Biochemist: The target is a bacterial peptidase A2 domain-containing protein: MELSRVSGRLTGPTGRSERVELLVDTGATLLVIPHDLAERLDVAPLRTQPVVIAGGQRDIWPVGEVRLAVNGQEVTTPCFIAPGGPALLGAVALESLFLAVDPVARRLIPVEGFVG

The starting minibinder is: SRALRWWQEEMEPGFRSQLELIPDPEVRERYVREVREALRTLSPGELERRLEEIAREAAALVPDPEKARKVEGFMSFIFRAVFRAALRQ

Folding the sequences together gives this model.
């Protein structure tokens, strides 16, 4: 998966907010944030979820929820809370924002939602 | 308690996954029991201290020093969330 970077704003449940660089990664199911960032934003783990991480290794990671703003679109979305690494903008977050990756232009473009 | 049930159902599987970095399976199970006992028996102030101690002790048993540091940070983050849940009852 070729990754591009976008700027986003994450806001936790208590109103703490940070602008972050997100690596666009449609191979990631959810938005991924490192635990240090989750803690700074008061994002608590609510449950855990089995995951397959880089190299095919299996693990079990916490899942929380956070408000995400990208390109003028805003949504509350579930997120994996990772032991480390960069923040990743995954498929669920992209769909919830109604954004898709244009693989030729290597940027996010708006898309329509489907209801049926 | 509510915190203990939540921990066992939702969070402990992730904790067990982190403990896999410790070579001795009997030690892994001991730490699982110690977290459960702490959640069952300790006051809030004692619980916070005990959970921090468990994170430090378990991480010290991870052979790779760089992984040990990451595990300690991650366990500490998880345990702070557990402590907050226990405060809600």
């Amino acid at each position: 998966m070729e990754l591009s970077r976008v700027s986003g704003r994450l806001t936790g449940p208590t109103g703490r907010s940070e602008r972050v660089e997100l690596l666009v990664d449609t191979g990631a199911t959810l938005l991924v944030i490192p635990h240090d960032l989750a803690e700074r934003l008061d994002v608590a783990p609510l449950r855990t979820q089995p995951v397959v991480i880089a190299g095919g290794q299996r693990d079990i990671w916490p899942v929380g929820e956070v408000r995400l703003a990208v390109n003028g679109q805003e949504v509350t979305t579930p997120c994996f809370i990772a032991p480390g690494g960069p923040a990743l903008l995954g498929a669920v977050a992209l769909e919830s924002l109604f954004l898709a990756v244009d693989p030729v232009a290597r940027r996010l473009i708006p898309v329509e939602g489907f209801v049926g | 308690s509510r915190a203990l049930r939540w921990w066992q159902e939702e969070m402990e599987p992730g904790f067990r996954s982190q403990l896999e970095l410790i070579p001795d399976p009997e030690v892994r199970e001991r730490y699982v029991r110690e977290v459960r006992e702490a959640l069952r028996t300790l006051s809030p102030g004692e619980l916070e201290r005990r959970l921090e101690e468990i994170a430090r002790e378990a991480a010290a048993l991870v052979p790779d020093p760089e992984k040990a540091r990451k595990v300690e940070g991650f366990m500490s983050f998880i345990f702070r969330a557990v402590f907050r849940a226990a405060l809600r009852q």

Structural biologist: The structures and outcomes we discuss are computed predictions, plausible but untested by experiment.

Biochemist: The first round is W6F/E10Q. Binder Trp6 hydrogen-bonds to the backbone of target Leu46, while Glu10 rests against target Arg47 and bonds through its backbone to Thr48. Do these swaps improve or worsen predicted binding?

Structural biologist: They worsen it. Gln10 keeps its contacts, but Phe6 only grazes target Pro45 and Leu46. Phenylalanine lacks tryptophan's ring NH, so the lost hydrogen bond may be the cost.

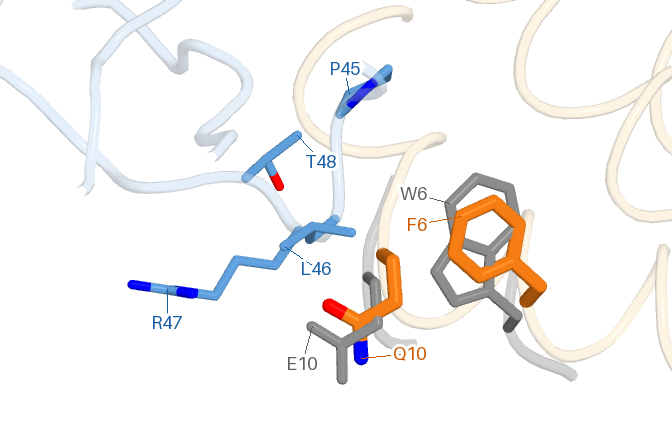
W6F/E10Q beside target Pro45, Leu46, Arg47 and Thr48, with old side chains gray, new ones orange and target residues blue. Only one of the repeated predictions is pictured each time, with dashes for its possible hydrogen bonds; the text counts only contacts that most of the models share.

Biochemist: Binder Met11 lies against target Pro45, Arg47 and Thr48. Does M11R improve binding, or is it a liability?

Structural biologist: It's predicted to be a severe liability, leaving no reliable placement for the binder. A charge beside target Arg47 probably suits this spot poorly.

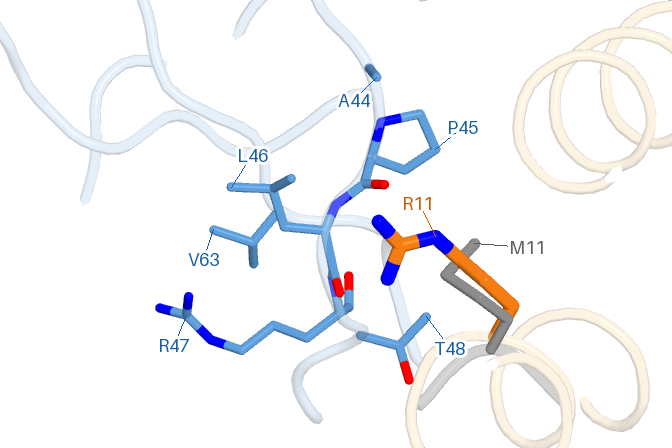
M11R overlaid on the earlier design's pose, near target Pro45, Arg47 and Thr48.

Biochemist: In the binder's fourth helix, Phe74 contacts target His35, Pro62, Ala82 and Pro83, and Ile78 also meets Pro62. Would binding be better or worse after F74T/I78M?

Structural biologist: Worse, by prediction. Both new side chains make only glancing contact, although binder Gln18 gains a hydrogen bond to target Asp59 and binder Phe77 reaches Pro62. Threonine may be too small to replace the ring.

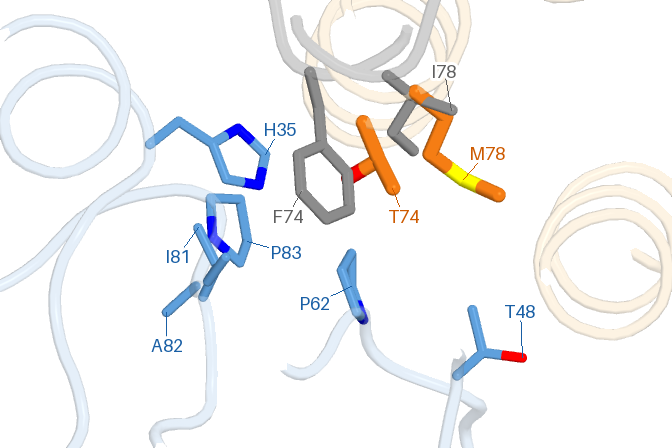
F74T/I78M near target His35, Thr48, Pro62 and Pro83.

Biochemist: E10D/F15Y/K70E changes binder Glu10, beside target Arg47 and Thr48, plus Phe15 and Lys70, which lack lasting target contacts. Does it bind more tightly or more loosely than the starting design?

Structural biologist: More tightly, as modelled, making it the current lead. Asp10 preserves its contacts, Tyr15 stays off the interface, and Glu70 now meets target Pro83. That contact may help, but no swap is isolated.

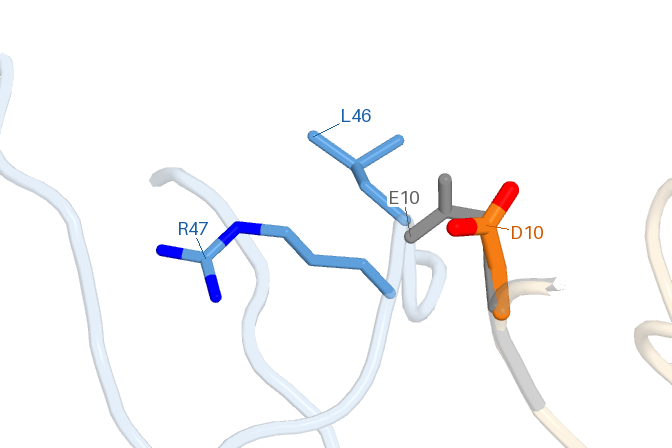
E10D beside target Leu46 and Arg47.

Biochemist: Binder Asp10 leans on target Arg47, and Phe74 on the patch around target Pro62. Does D10N/F74Y improve or worsen binding?

Structural biologist: It greatly worsens predicted binding. Asn10 keeps its backbone bonds but leaves Arg47, and Tyr74 loses target Ala82. Binder Trp6 and Ile78 also lose their contacts. Removing the negative charge near Arg47 may contribute.

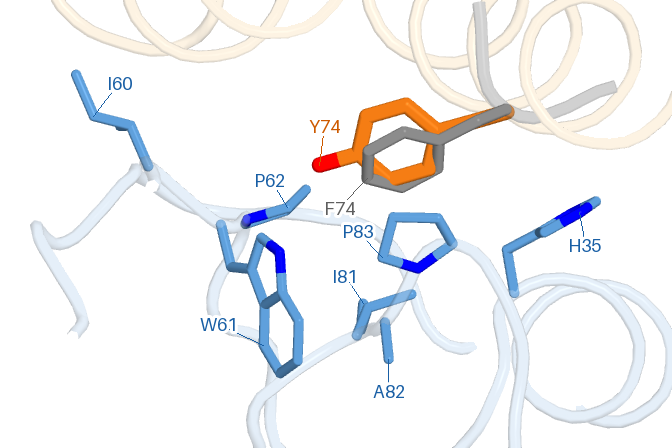
F74Y among target His35, Pro62, Ala82 and Pro83.

Biochemist: Binder Met11 touches target Pro45, Arg47 and Thr48, while Gly73 hardly reaches target His35. Is M11I/G73S an improvement or a liability?

Structural biologist: A predicted improvement, and both swaps join the current lead. Ile11 holds Pro45 and Arg47, though not Thr48, and Ser73 hydrogen-bonds to His35. The pair plausibly adds a polar anchor while preserving hydrophobic packing.

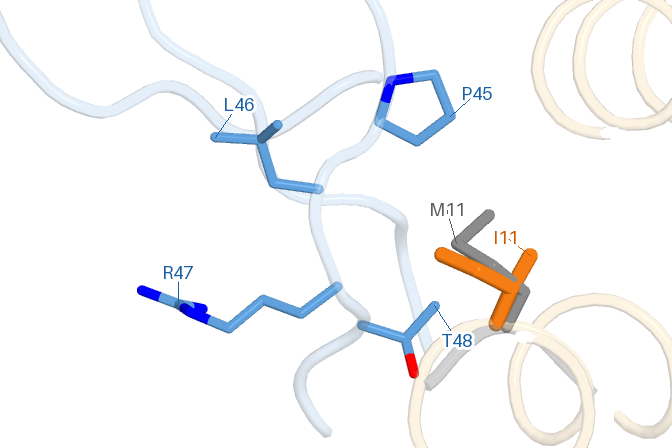
M11I beside target Pro45, Arg47 and Thr48.

Biochemist: Binder Pro13 rests on target Ile60, and Phe74 covers the target's Pro62 patch. Would binding be better or worse after P13K/F74V?

Structural biologist: Much worse, the prediction suggests. No dependable complex emerges, so contacts can't explain it, though valine offers less surface than phenylalanine.

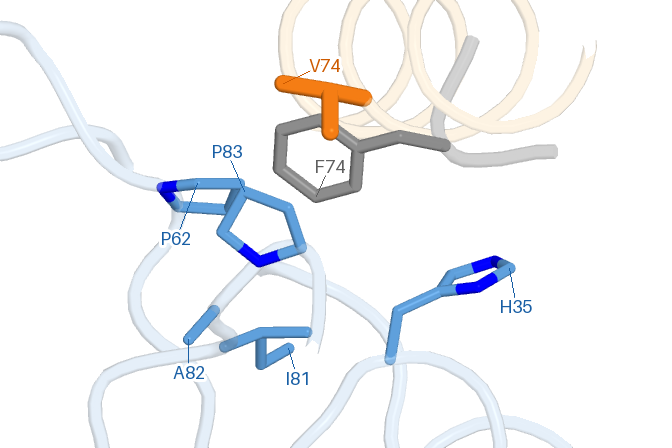
F74V near target His35, Pro62 and Pro83.

Biochemist: P13I/F74R replaces those same binder residues, facing target Ile60 and the Pro62 patch. Does it bind more tightly or more loosely than the current lead?

Structural biologist: Far more loosely, as computed, with its position again uncertain. Arginine may be costly to bury on that largely nonpolar patch, but losing Pro13 could matter too.

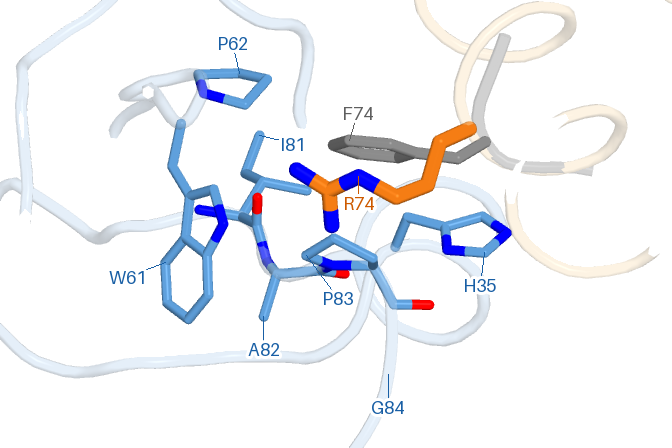
F74R overlaid on the earlier design's pose, near target His35, Pro62 and Pro83.

Biochemist: Binder Ile11 contacts target Pro45 and Arg47, and Arg80 forms a salt bridge with target Glu39. Does I11Y/R80K improve or worsen binding?

Structural biologist: It sharply worsens predicted binding, and the binder can't be placed with confidence. Tyrosine may be too bulky for position 11, though the swaps aren't separated.

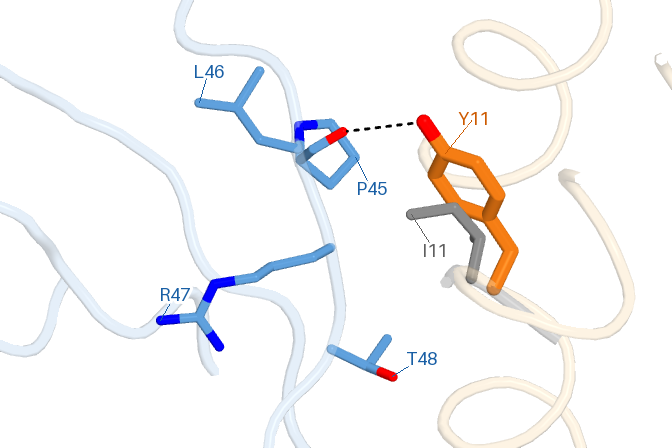
I11Y beside target Pro45, Arg47 and Thr48.

Biochemist: Binder Ser73 bonds to target His35, and Arg80 pairs with target Glu39. Does S73G/R80K help binding, or is it a liability?

Structural biologist: It's a predicted liability. Lys80 keeps the salt bridge, while Gly73 merely brushes His35. The missing hydroxyl is a likely cause, although lysine may also be an imperfect substitute.

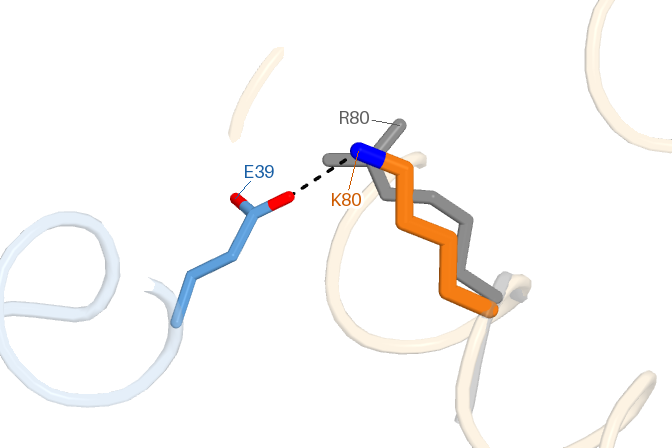
R80K beside target Glu39.

Biochemist: Binder Pro13 sits on target Ile60, Gly14 skims target Thr48 and Ile60, and Phe77 nestles among target His35, Ala38, Glu39, Pro45 and Ile81. Would binding be better or worse after P13I/G14H/F77W?

Structural biologist: Much worse is the prediction, with no trustworthy arrangement. Every swap adds bulk, so crowding is plausible, but I can't single one out.

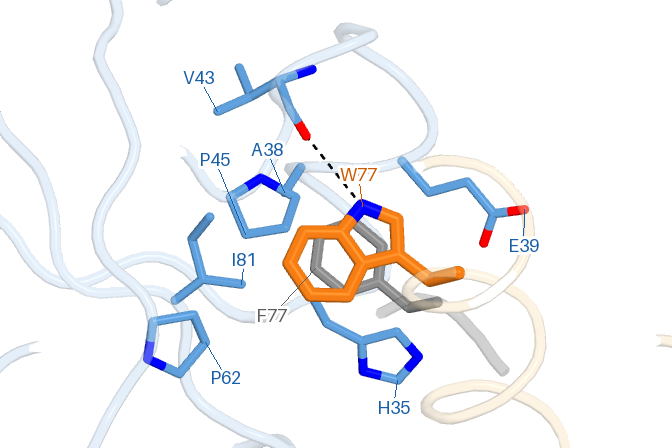
F77W among target His35, Ala38, Glu39, Pro45 and Ile81.

Biochemist: Binder Ile78 touches target Pro62. Does the I78M variant bind more tightly or more loosely than the current lead?

Structural biologist: More tightly, by prediction, so it carries forward. Met78 still touches Pro62, and its flexible, unbranched chain may fit better. That points toward F74T as the problem in the earlier pairing, though the background differs.

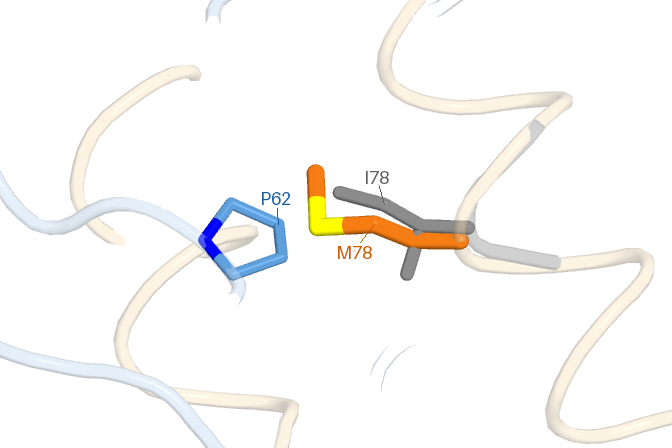
I78M beside target Pro62.

Biochemist: Binder Ala68 has no regular target partner, Glu70 meets target Pro83, and Phe74 covers the target's Pro62 patch. Does A68R/E70Q/F74Y improve or worsen binding?

Structural biologist: Neither; the prediction looks neutral, so the current lead stays. Arg68 remains off the interface. Gln70 and Tyr74 keep their packing and add hydrogen bonds to the backbones of target Pro83 and Ile81, respectively, perhaps only repaying the cost of shedding water. Tyrosine can evidently fit here, which casts suspicion on D10N earlier.

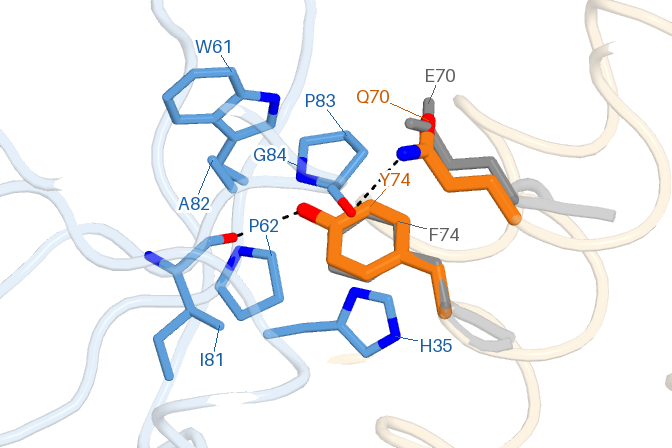
E70Q/F74Y near target His35, Pro62, Ile81 and Pro83.

Biochemist: Binder Asp10 contacts target Arg47 and Thr48, while Arg80 lies against target Glu39 in a salt bridge. Is D10W/R80H an improvement or a liability?

Structural biologist: A major liability, as modelled. Trp10 retains the contacts, but His80 offers Glu39 only a hydrogen bond. Both swaps probably sacrifice favorable charge.

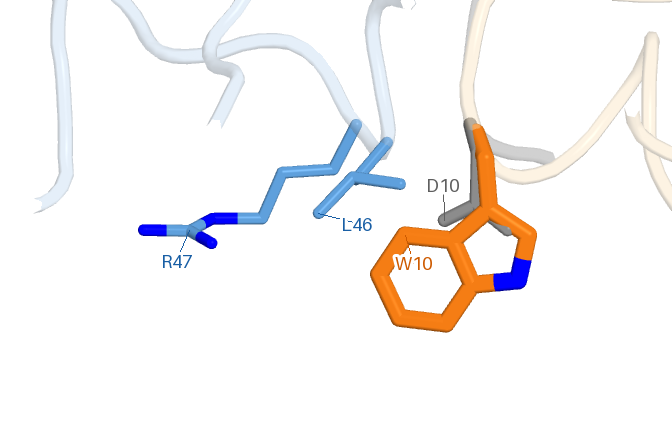
D10W beside target Leu46 and Arg47.

Biochemist: With binder Phe74 on the target's Pro62 patch and Arg80 paired with target Glu39, would binding be better or worse after F74S/R80Q?

Structural biologist: It's expected to be far worse, and no convincing complex appears. Losing both ring and charge presumably removes too much support.

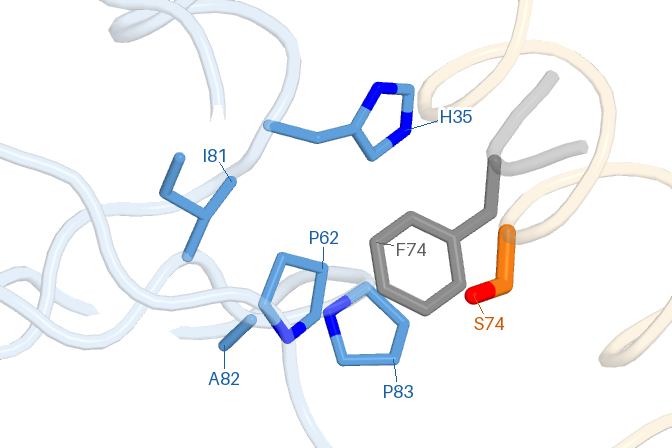
F74S near target His35, Pro62 and Pro83.

Biochemist: R80I changes only binder Arg80, the partner of target Glu39. Does it bind more tightly or more loosely than the current lead?

Structural biologist: Far more loosely, by prediction. Ile80 scarcely reaches Glu39, suggesting that this position needs length and positive charge.

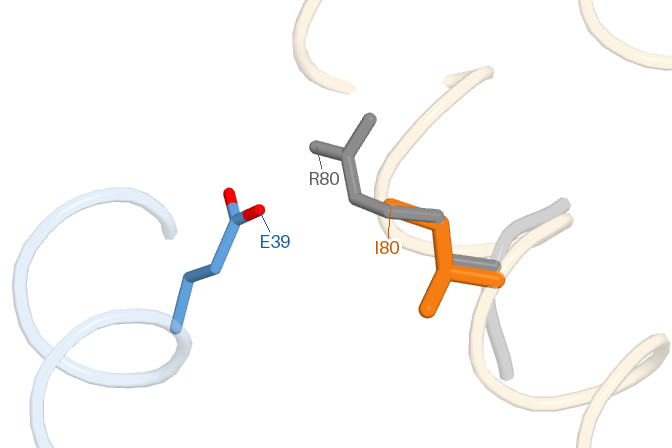
R80I beside target Glu39.

Biochemist: Which design comes out best overall?

Structural biologist: The one carrying E10D/M11I/F15Y/K70E/G73S/I78M, which is predicted to bind far better than the start, with a confidently modelled interface: SRALRWWQEDIEPGYRSQLELIPDPEVRERYVREVREALRTLSPGELERRLEEIAREAAALVPDPEKAREVESFMSFMFRAVFRAALRQ

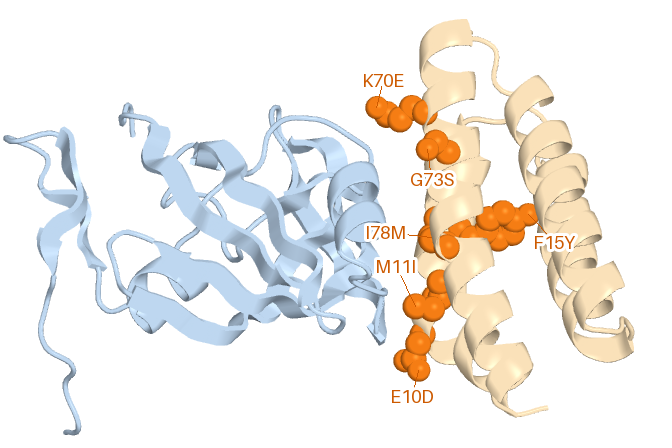
The final complex, with the target pale blue, the binder pale orange and side chains that differ from the start as orange spheres.

Biochemist: What does this target want from a binder?

Structural biologist: The predictions favor a hydrophobic center with polar partners around it. On the binder's fourth helix, that means Phe74 and Phe77 near target His35, with flexible Met78 on target Pro62 and small Ala81 on target Pro45. Long, positive Arg80 pairs with target Glu39. Ser73 bonds to target His35 and Glu70 meets target Pro83, though neither benefit is isolated.

On the binder's first helix, they favor an acidic residue at 10 beside target Arg47, with its backbone bonded to Thr48, and an aliphatic residue at 11. Binder Pro13 and Ser17 cover target Ile60, with the serine also bonding to target Asp59.

They disfavor arginine at 11 and losing the charge at 80. From combined swaps, they also caution against small or charged residues at 74, replacing Pro13, and extra bulk at 11 or 77.